The starting design was a 65-residue helical minibinder directed at hypoxic response protein 1 from Eubacteriales. Its first helix lay along a helical face of the target, supported by side chains from its second and third helices. All structures and binding effects described here are model predictions, not experimental findings.

Target sequence: MKIKDIMTRQVASLNAEDNVERAAELMREYNVGSIPICDGEKVIGIITDRDIVLRSVVDGENCKLQKARDIMTSNPVCGTTDMDVDEVARLMSERQIRRLPIVENGKLVGIVSLGDIAVEPTIKDEAGEALSDISEPSIPSF

Starting binder sequence: SLSEARKREIRKILYLLSIRQTPEEKERIMASLDWDSMPEDKREIFLEIFLGDVDEEEAERVLSQ

Predicted complex (target, then binder):
């Protein structure tokens, strides 16, 4: 199964010049903890809710409004559309990533969460059916 | 000291983040802060907005800035 088959294609993103306030608005609107930052279609950074508190609110200059470029993490880890789901899961686990941008030719085309990967309803349903059909074995002993 | 424009921005940002956070997530964020070295006006906004109970009227005012 390829990651492109399960990724979210409608990705809320911002550009480097957007105010940090706008990132907080999108996080509430879409109920997400991180927002990709783009230059045109290219992913150049990621901004998290924790980074906003620590870098913008606590540590930022007291008298000026901040931009996404001021607090984003540059050069974020991204997946590609041709990666298998298990490859993406391993990458996210190794790098401690909860939401991974997915790119094609450097362009943002989707995003995947750990929740999207962890759901296995087909396997769960098949296991349930197999268990319900199993009768008690009655092999005679000697 | 914070400018009035910056205070409005911080209030809105902290409110928007606070409504997404569970009590446990808020505790983790607060534990990472150097509270004693934080400027007084920032501490007051944290107490009011991030930790406080923001009613619907105050929320509308904060969001409409």
């Amino acid at each position: 199964m390829k990651i492109k088959d399960i990724m979210t294609r409608q990705v809320a993103s911002l550009n480097a010049e957007d105010n940090v306030e706008r990132a907080a608005e999108l996080m509430r609107e879409y109920n997400v903890g991180s927002i990709p930052i783009c230059d045109g279609e290219k992913v150049i950074g990621i901004i998290t809710d924790r980074d906003i508190v620590l870098r913008s609110v606590v540590d930022g200059e007291n008298c000026k409004l901040q931009k996404a470029r001021d607090i984003m993490t540059s050069n974020p880890v991204c997946g590609t559309t041709d990666m298998d789901v298990d490859e993406v899961a391993r990458l996210m686990s190794e790098r401690q990533i909860r939401r991974l941008p997915i790119v094609e030719n450097g362009k943002l085309v989707g995003i995947v969460s750990l929740g999207d990967i962890a759901v296995e309803p087909t396997i769960k349903d098949e296991a349930g059916e197999a268990l319900s059909d199993i009768s008690e074995p009655s092999i005679p002993s000697f | 000291s914070l400018s009035e424009a910056r205070k409005r921005e911080i209030r809105k940002i902290l409110y928007l983040l606070s409504i997404r956070q569970t009590p446990e997530e808020k505790e983790r964020i607060m534990a990472s802060l150097d509270w004693d070295s934080m400027p007084e006006d920032k501490r007051e906004i944290f107490l009011e907005i991030f930790l406080g109970d923001v009613d619907e009227e105050e929320a509308e005012r904060v969001l409409s800035q």

Binder I13, L16 and L17 covered a patch around target A24, while I29 and F46 met a nonpolar surface around target V53. Binder K12 formed salt bridges with target E21 and E25, and binder R20 formed one with target D49.

For the binder in complex with the target, the first mutant, S1Q/L17F, was predicted to reduce affinity. It could not be placed reliably on the target. Binder S1 had only grazed target N62, whereas L17 had nestled against target A24, D49 and I52. A ring too bulky for that site was the likelier cause, although the two mutations were not separated.

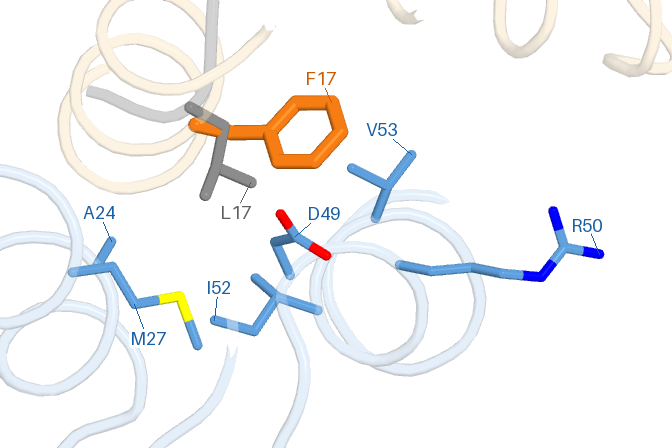
L17F laid onto the earlier pose near target A24, D49 and I52, with the old side chain gray, the new one orange and target residues blue. The close-ups each come from a single predicted structure, whose polar contacts are dashed; the description keeps to bonds found in a majority of the models.

I13V/L33V was a predicted gain for binding and became the best design so far. In the first helix, binder V13 kept target E21 and exchanged V20 for A24. In a loop, V33 rested on target V58, which leucine had scarcely reached. Binder S32 also gained a hydrogen bond to target R50, and F50 met target V53. The smaller side chains may have let the surfaces settle together.

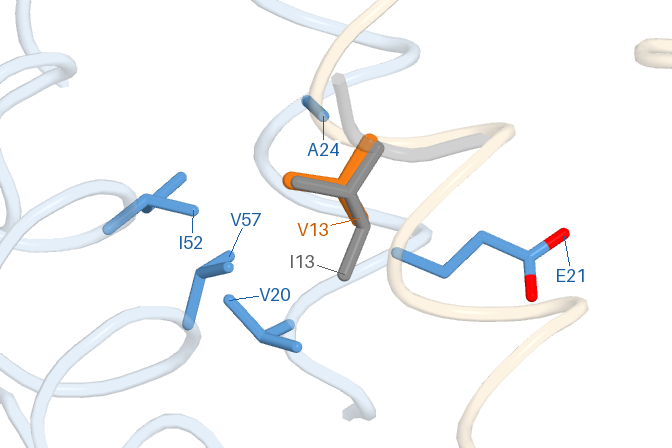
I13V near target V20, E21 and A24.

With V13I/L47I in place, predicted binding stayed level, and the mutant was set aside. The restored isoleucine touched target V20 as well as E21 and A24, while binder position 47 remained off the interface. Position 13 thus seemed to accept either branched side chain.

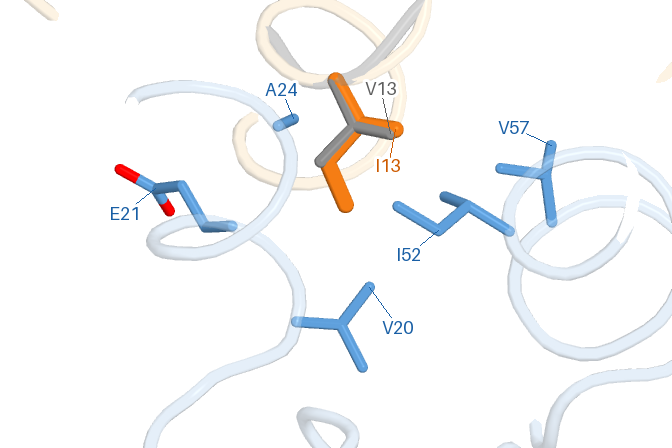
V13I near target V20, E21 and A24.

S32E was computed to enhance affinity and was carried forward. In the binder's second helix, glutamate turned serine's hydrogen bond with target R50 into a salt bridge and kept the contact with target L54. Pairing opposite charges plausibly explained the gain in this background.

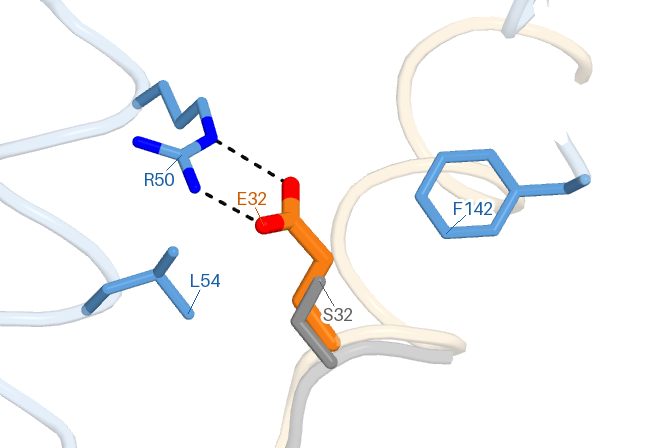
S32E beside target R50 and L54.

I10A/L63I was a large predicted loss for binding. No dependable pose emerged. Binder I10 had lain against target V57, and alanine would have stripped away much of that nonpolar cover. L63, in the fourth helix, had made no lasting target contact, so suspicion fell mainly on I10A.

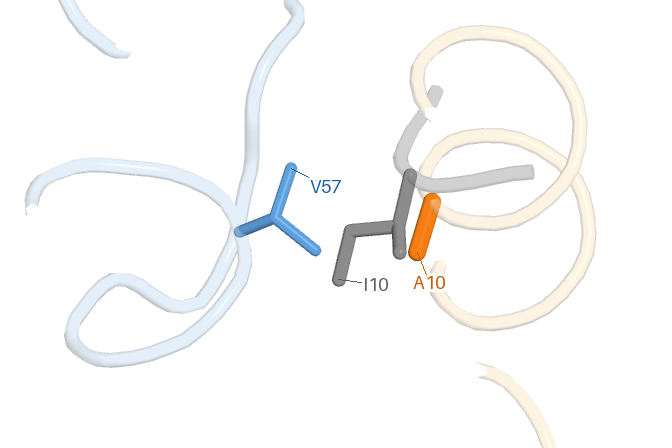
I10A beside target V57.

With L17F/E32A/K42L in place, predicted binding fell sharply. The mutations altered the binder's fit near target A24, removed the charge facing target R50, and eliminated lysine's hydrogen bonds to the backbone of target V57, V58 and G60. The pose was too uncertain to apportion blame, but both mutants containing F17 had now lacked a clear placement.

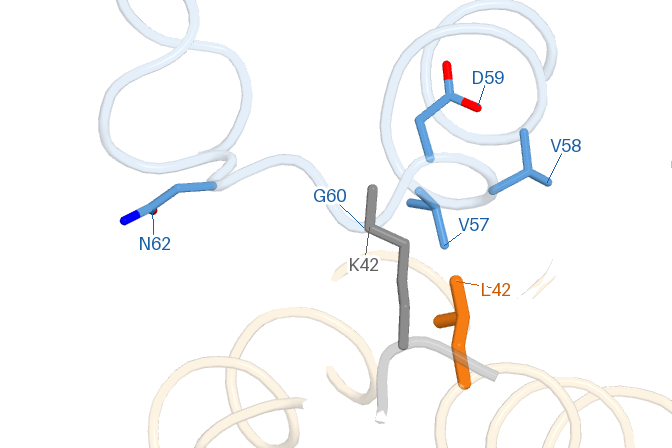
K42L near target V57, V58 and G60.

In the modelled complex, E9S was an affinity-reducing change. Glutamate in the binder's first helix had touched target V20 and L65 and hydrogen-bonded to the backbone of Q66. Serine only brushed the nearby surface, and binder L2, S3 and R6 lost contacts with target N62 and S56. In this setting, the shorter side chain apparently loosened that end of the helix.

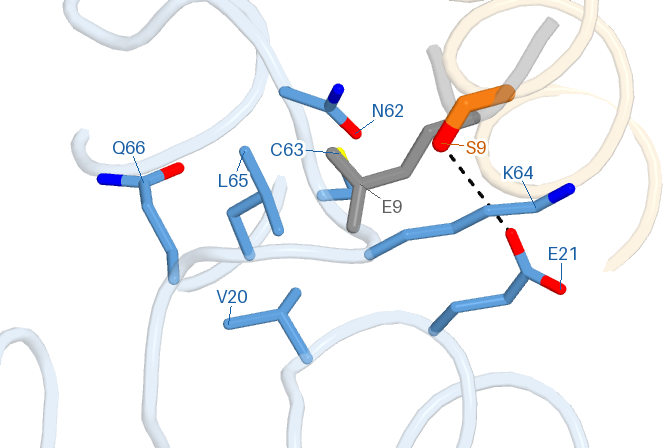
E9S near target E21 and the loop from N62 to Q66.

Q21H/E25N was a predicted loss for binding. Histidine in the binder's loop gained a hydrogen bond to target D49, but asparagine in the second helix gave up a salt bridge with target R98. Binder L17 and F50 also slipped away from target A24 and V53, respectively. Together these losses may have outweighed the new bond.

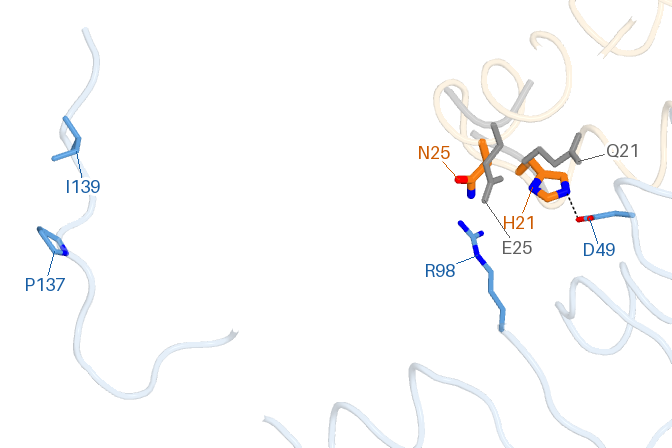
Q21H/E25N near target D49 and R98.

With L16W/E25D in place, predicted binding dropped steeply. The model found no convincing arrangement for the complex. Binder L16 had fitted against target A24, E25 and R28, where tryptophan may have been too large. Aspartate kept the charge of binder E25 but shortened its reach toward target R98.

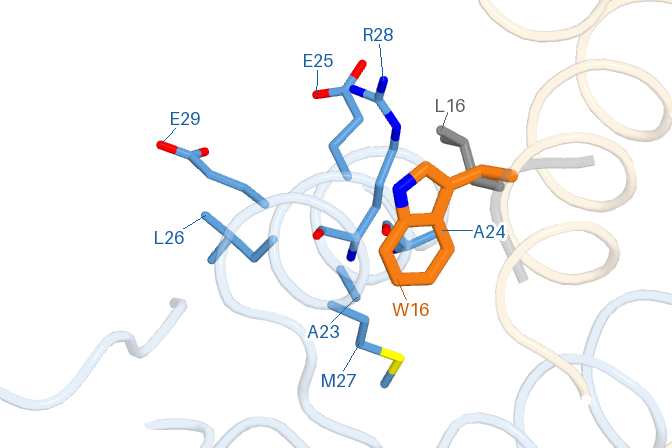
L16W laid onto the earlier pose near target A24, E25 and R28.

E9S/Q21M/K42L was predicted to enhance affinity and became the best design so far. Binder S9 now hydrogen-bonded to target E21 and the backbone of C63 and K64. M21 lay against target D49, and L42 kept the contact with target V58 while surrendering lysine's hydrogen bonds. Binder R6 and I10 engaged target G60. Since E9S alone had been unfavorable, its effect evidently depended on its companions, perhaps because losing the lysine let the target's loop sit differently.

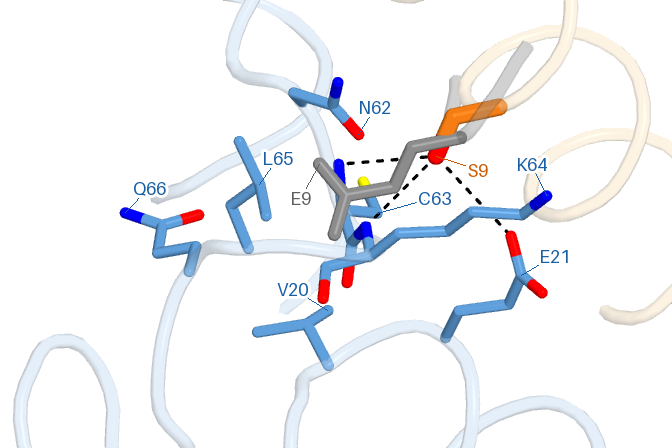
E9S near target E21, C63 and K64.

S9A/L16F was a computed loss for binding. Binder A9 touched target K64 but made none of serine's hydrogen bonds. F16 met the same target residues as leucine, while binder K12 lost its packing against target E25. Either the missing hydroxyl or the larger ring could have been responsible.

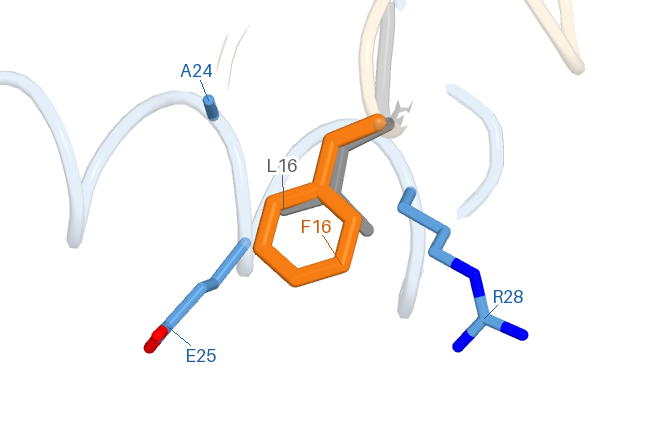
L16F near target A24, E25 and R28, with the old binder laid onto the new pose.

With R6Y/I10R/L17K in place, predicted binding fell heavily. The mutant had no trustworthy pose. It replaced the binder arginine that bonded to the backbone of target G60 and put charges at two hydrophobic positions in the first helix. Burying a charge costs its surrounding water, and target D49 may have been insufficient compensation for binder K17.

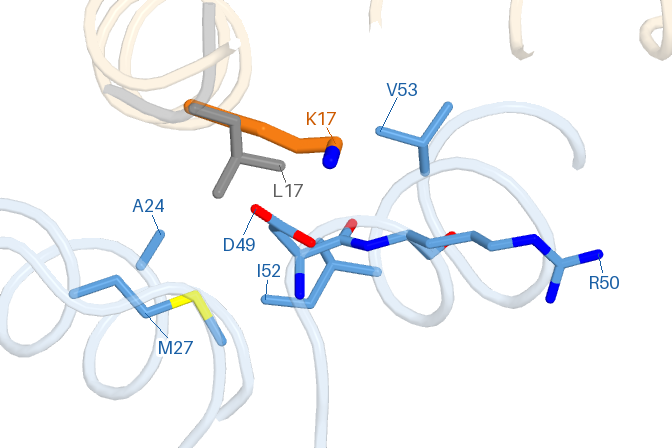
L17K laid onto the earlier pose near target A24, D49 and I52.

E32R/L42I was affinity-neutral in the model and was not retained. Binder R32 lost the salt bridge with target R50 but still touched L54, while I42 added target G60 to its contact with V58. Either the salt bridge mattered little in this background, or the new packing offset its loss.

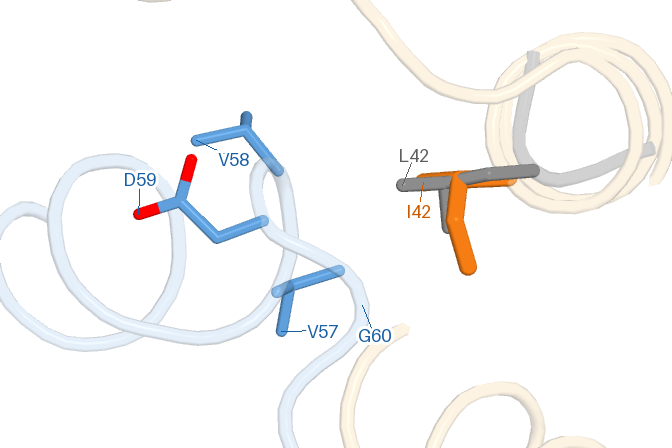
L42I near target V58 and G60.

I29M made no appreciable difference to predicted binding and was also left behind. Methionine in the binder's second helix kept target R50 and V53 but let go of L54. A flexible nonpolar chain seemed to serve as well as a branched one.

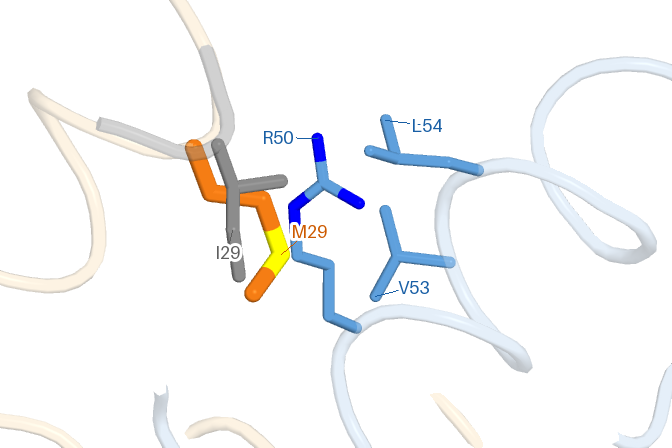
I29M near target R50, V53 and L54.

With I10V/E32A in place, predicted binding held steady, leaving the best design so far unchanged. Binder V10 preserved the contact with target G60, and A32 still met target L54. The salt bridge to target R50 again proved dispensable, although one that reappeared between binder E25 and target R98 may have compensated.

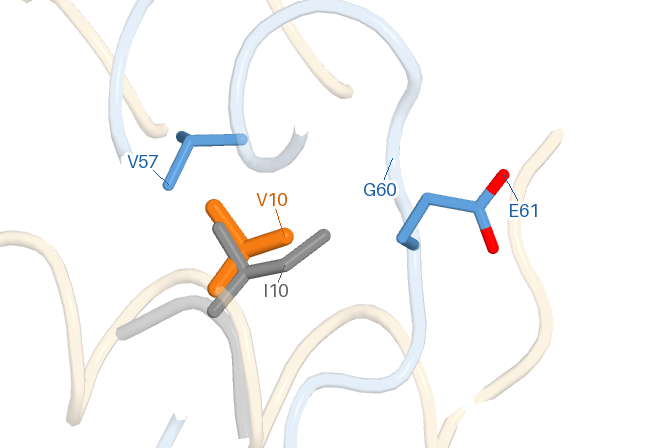
I10V near target V57 and G60.

L42F was predicted to reduce affinity. The ring in the binder's third helix touched target V57 as well as V58, so lost contacts did not explain the result. This position may simply have suited an aliphatic side chain better than a rigid aromatic one.

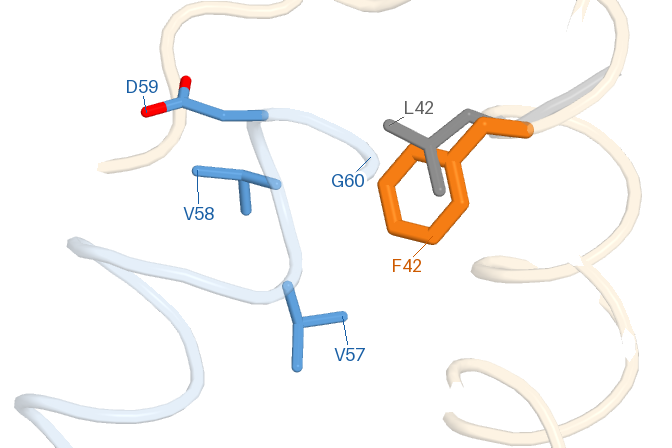
L42F near target V57 and V58.

L47R/L63I was a modelled gain for binding and was carried forward. Binder I63 settled against target R28, which leucine had only skimmed. Binder R20 also packed against that arginine, and binder E60 formed a salt bridge with it. R47 made no lasting target contact, so any contribution from it was probably indirect. The result also reinforced I10A as the likely cause of the earlier I10A/L63I loss.

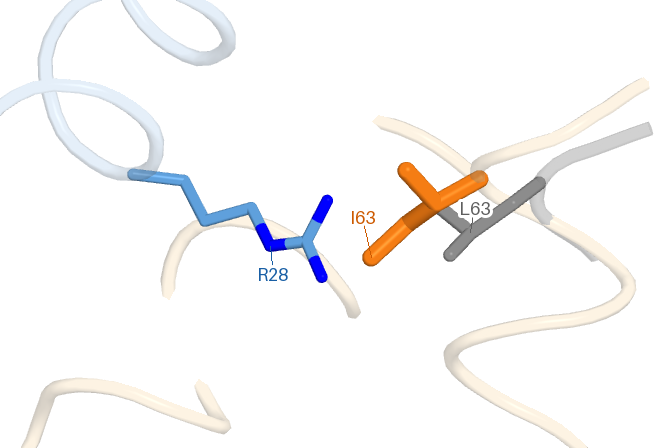
L63I beside target R28.

With K12S/F46H in place, predicted binding fell a long way. Binder S12 lost lysine's salt bridges to target E21 and E25. The more polar H46 kept target V57 and V58 but lost V53. Charge pairing and hydrophobic cover were disturbed together, and their separate costs remained unknown.

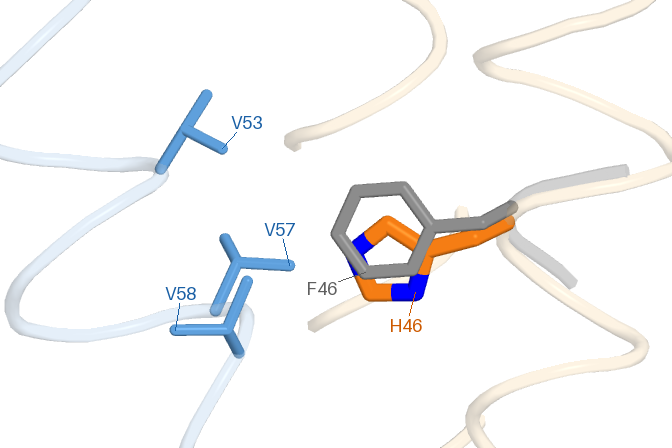
F46H near target V53, V57 and V58.

In the computed complex, L16S/I19K was an affinity-reducing change. Binder S16 no longer reached target E25, and K19 pressed against target R28, bringing like charges together. Binder R20 also lost contacts with target M27 and R28. Thinner packing and repulsion were both plausible causes.

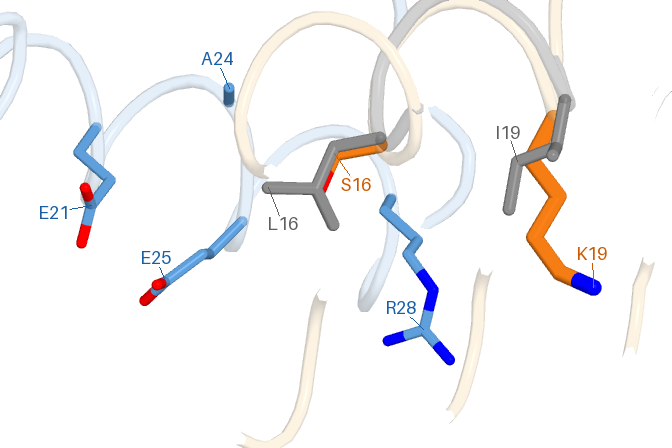
L16S/I19K near target A24, E25 and R28.

The best design overall was therefore the L47R/L63I mutant, which differed from the start by E9S/I13V/Q21M/S32E/L33V/K42L/L47R/L63I. It was predicted to bind far better than the starting design, with a confidently modelled interface.

Final binder sequence: SLSEARKRSIRKVLYLLSIRMTPEEKERIMAEVDWDSMPEDLREIFREIFLGDVDEEEAERVISQ

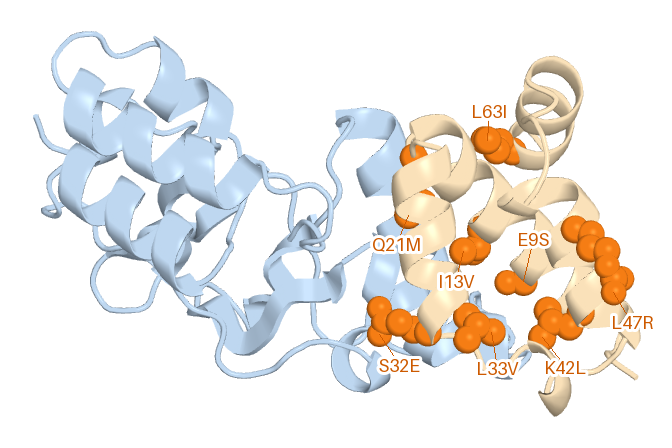
The final complex, with the target pale blue, the binder pale orange and side chains that differ from the start shown as orange spheres.

The predictions favored a binder that covered the patch around target A24 with moderately sized aliphatic side chains: valine or isoleucine at position 13, and leucine at 16 and 17. Every mutant with an aromatic or polar replacement at 16 or 17 fared worse, though each carried other mutations. The target surface from V53 to G60 was best served by nonpolar residues: isoleucine or valine at binder position 10, isoleucine or methionine at 29, valine at 33, leucine or isoleucine at 42, and phenylalanine at 46.

Around these patches, the favored designs kept binder K12 against target E21 and E25, R20 against target D49, and R6 near the backbone of target G60. E60 and I63 flanked target R28 in the final design. Glutamate at binder position 32 helped when introduced but later appeared replaceable, and serine at 9 was favored only alongside M21 and L42. The predictions argued against a ring at 42, cutting position 10 down to alanine, placing charges in the hydrophobic patches, and adding a lysine beside target R28.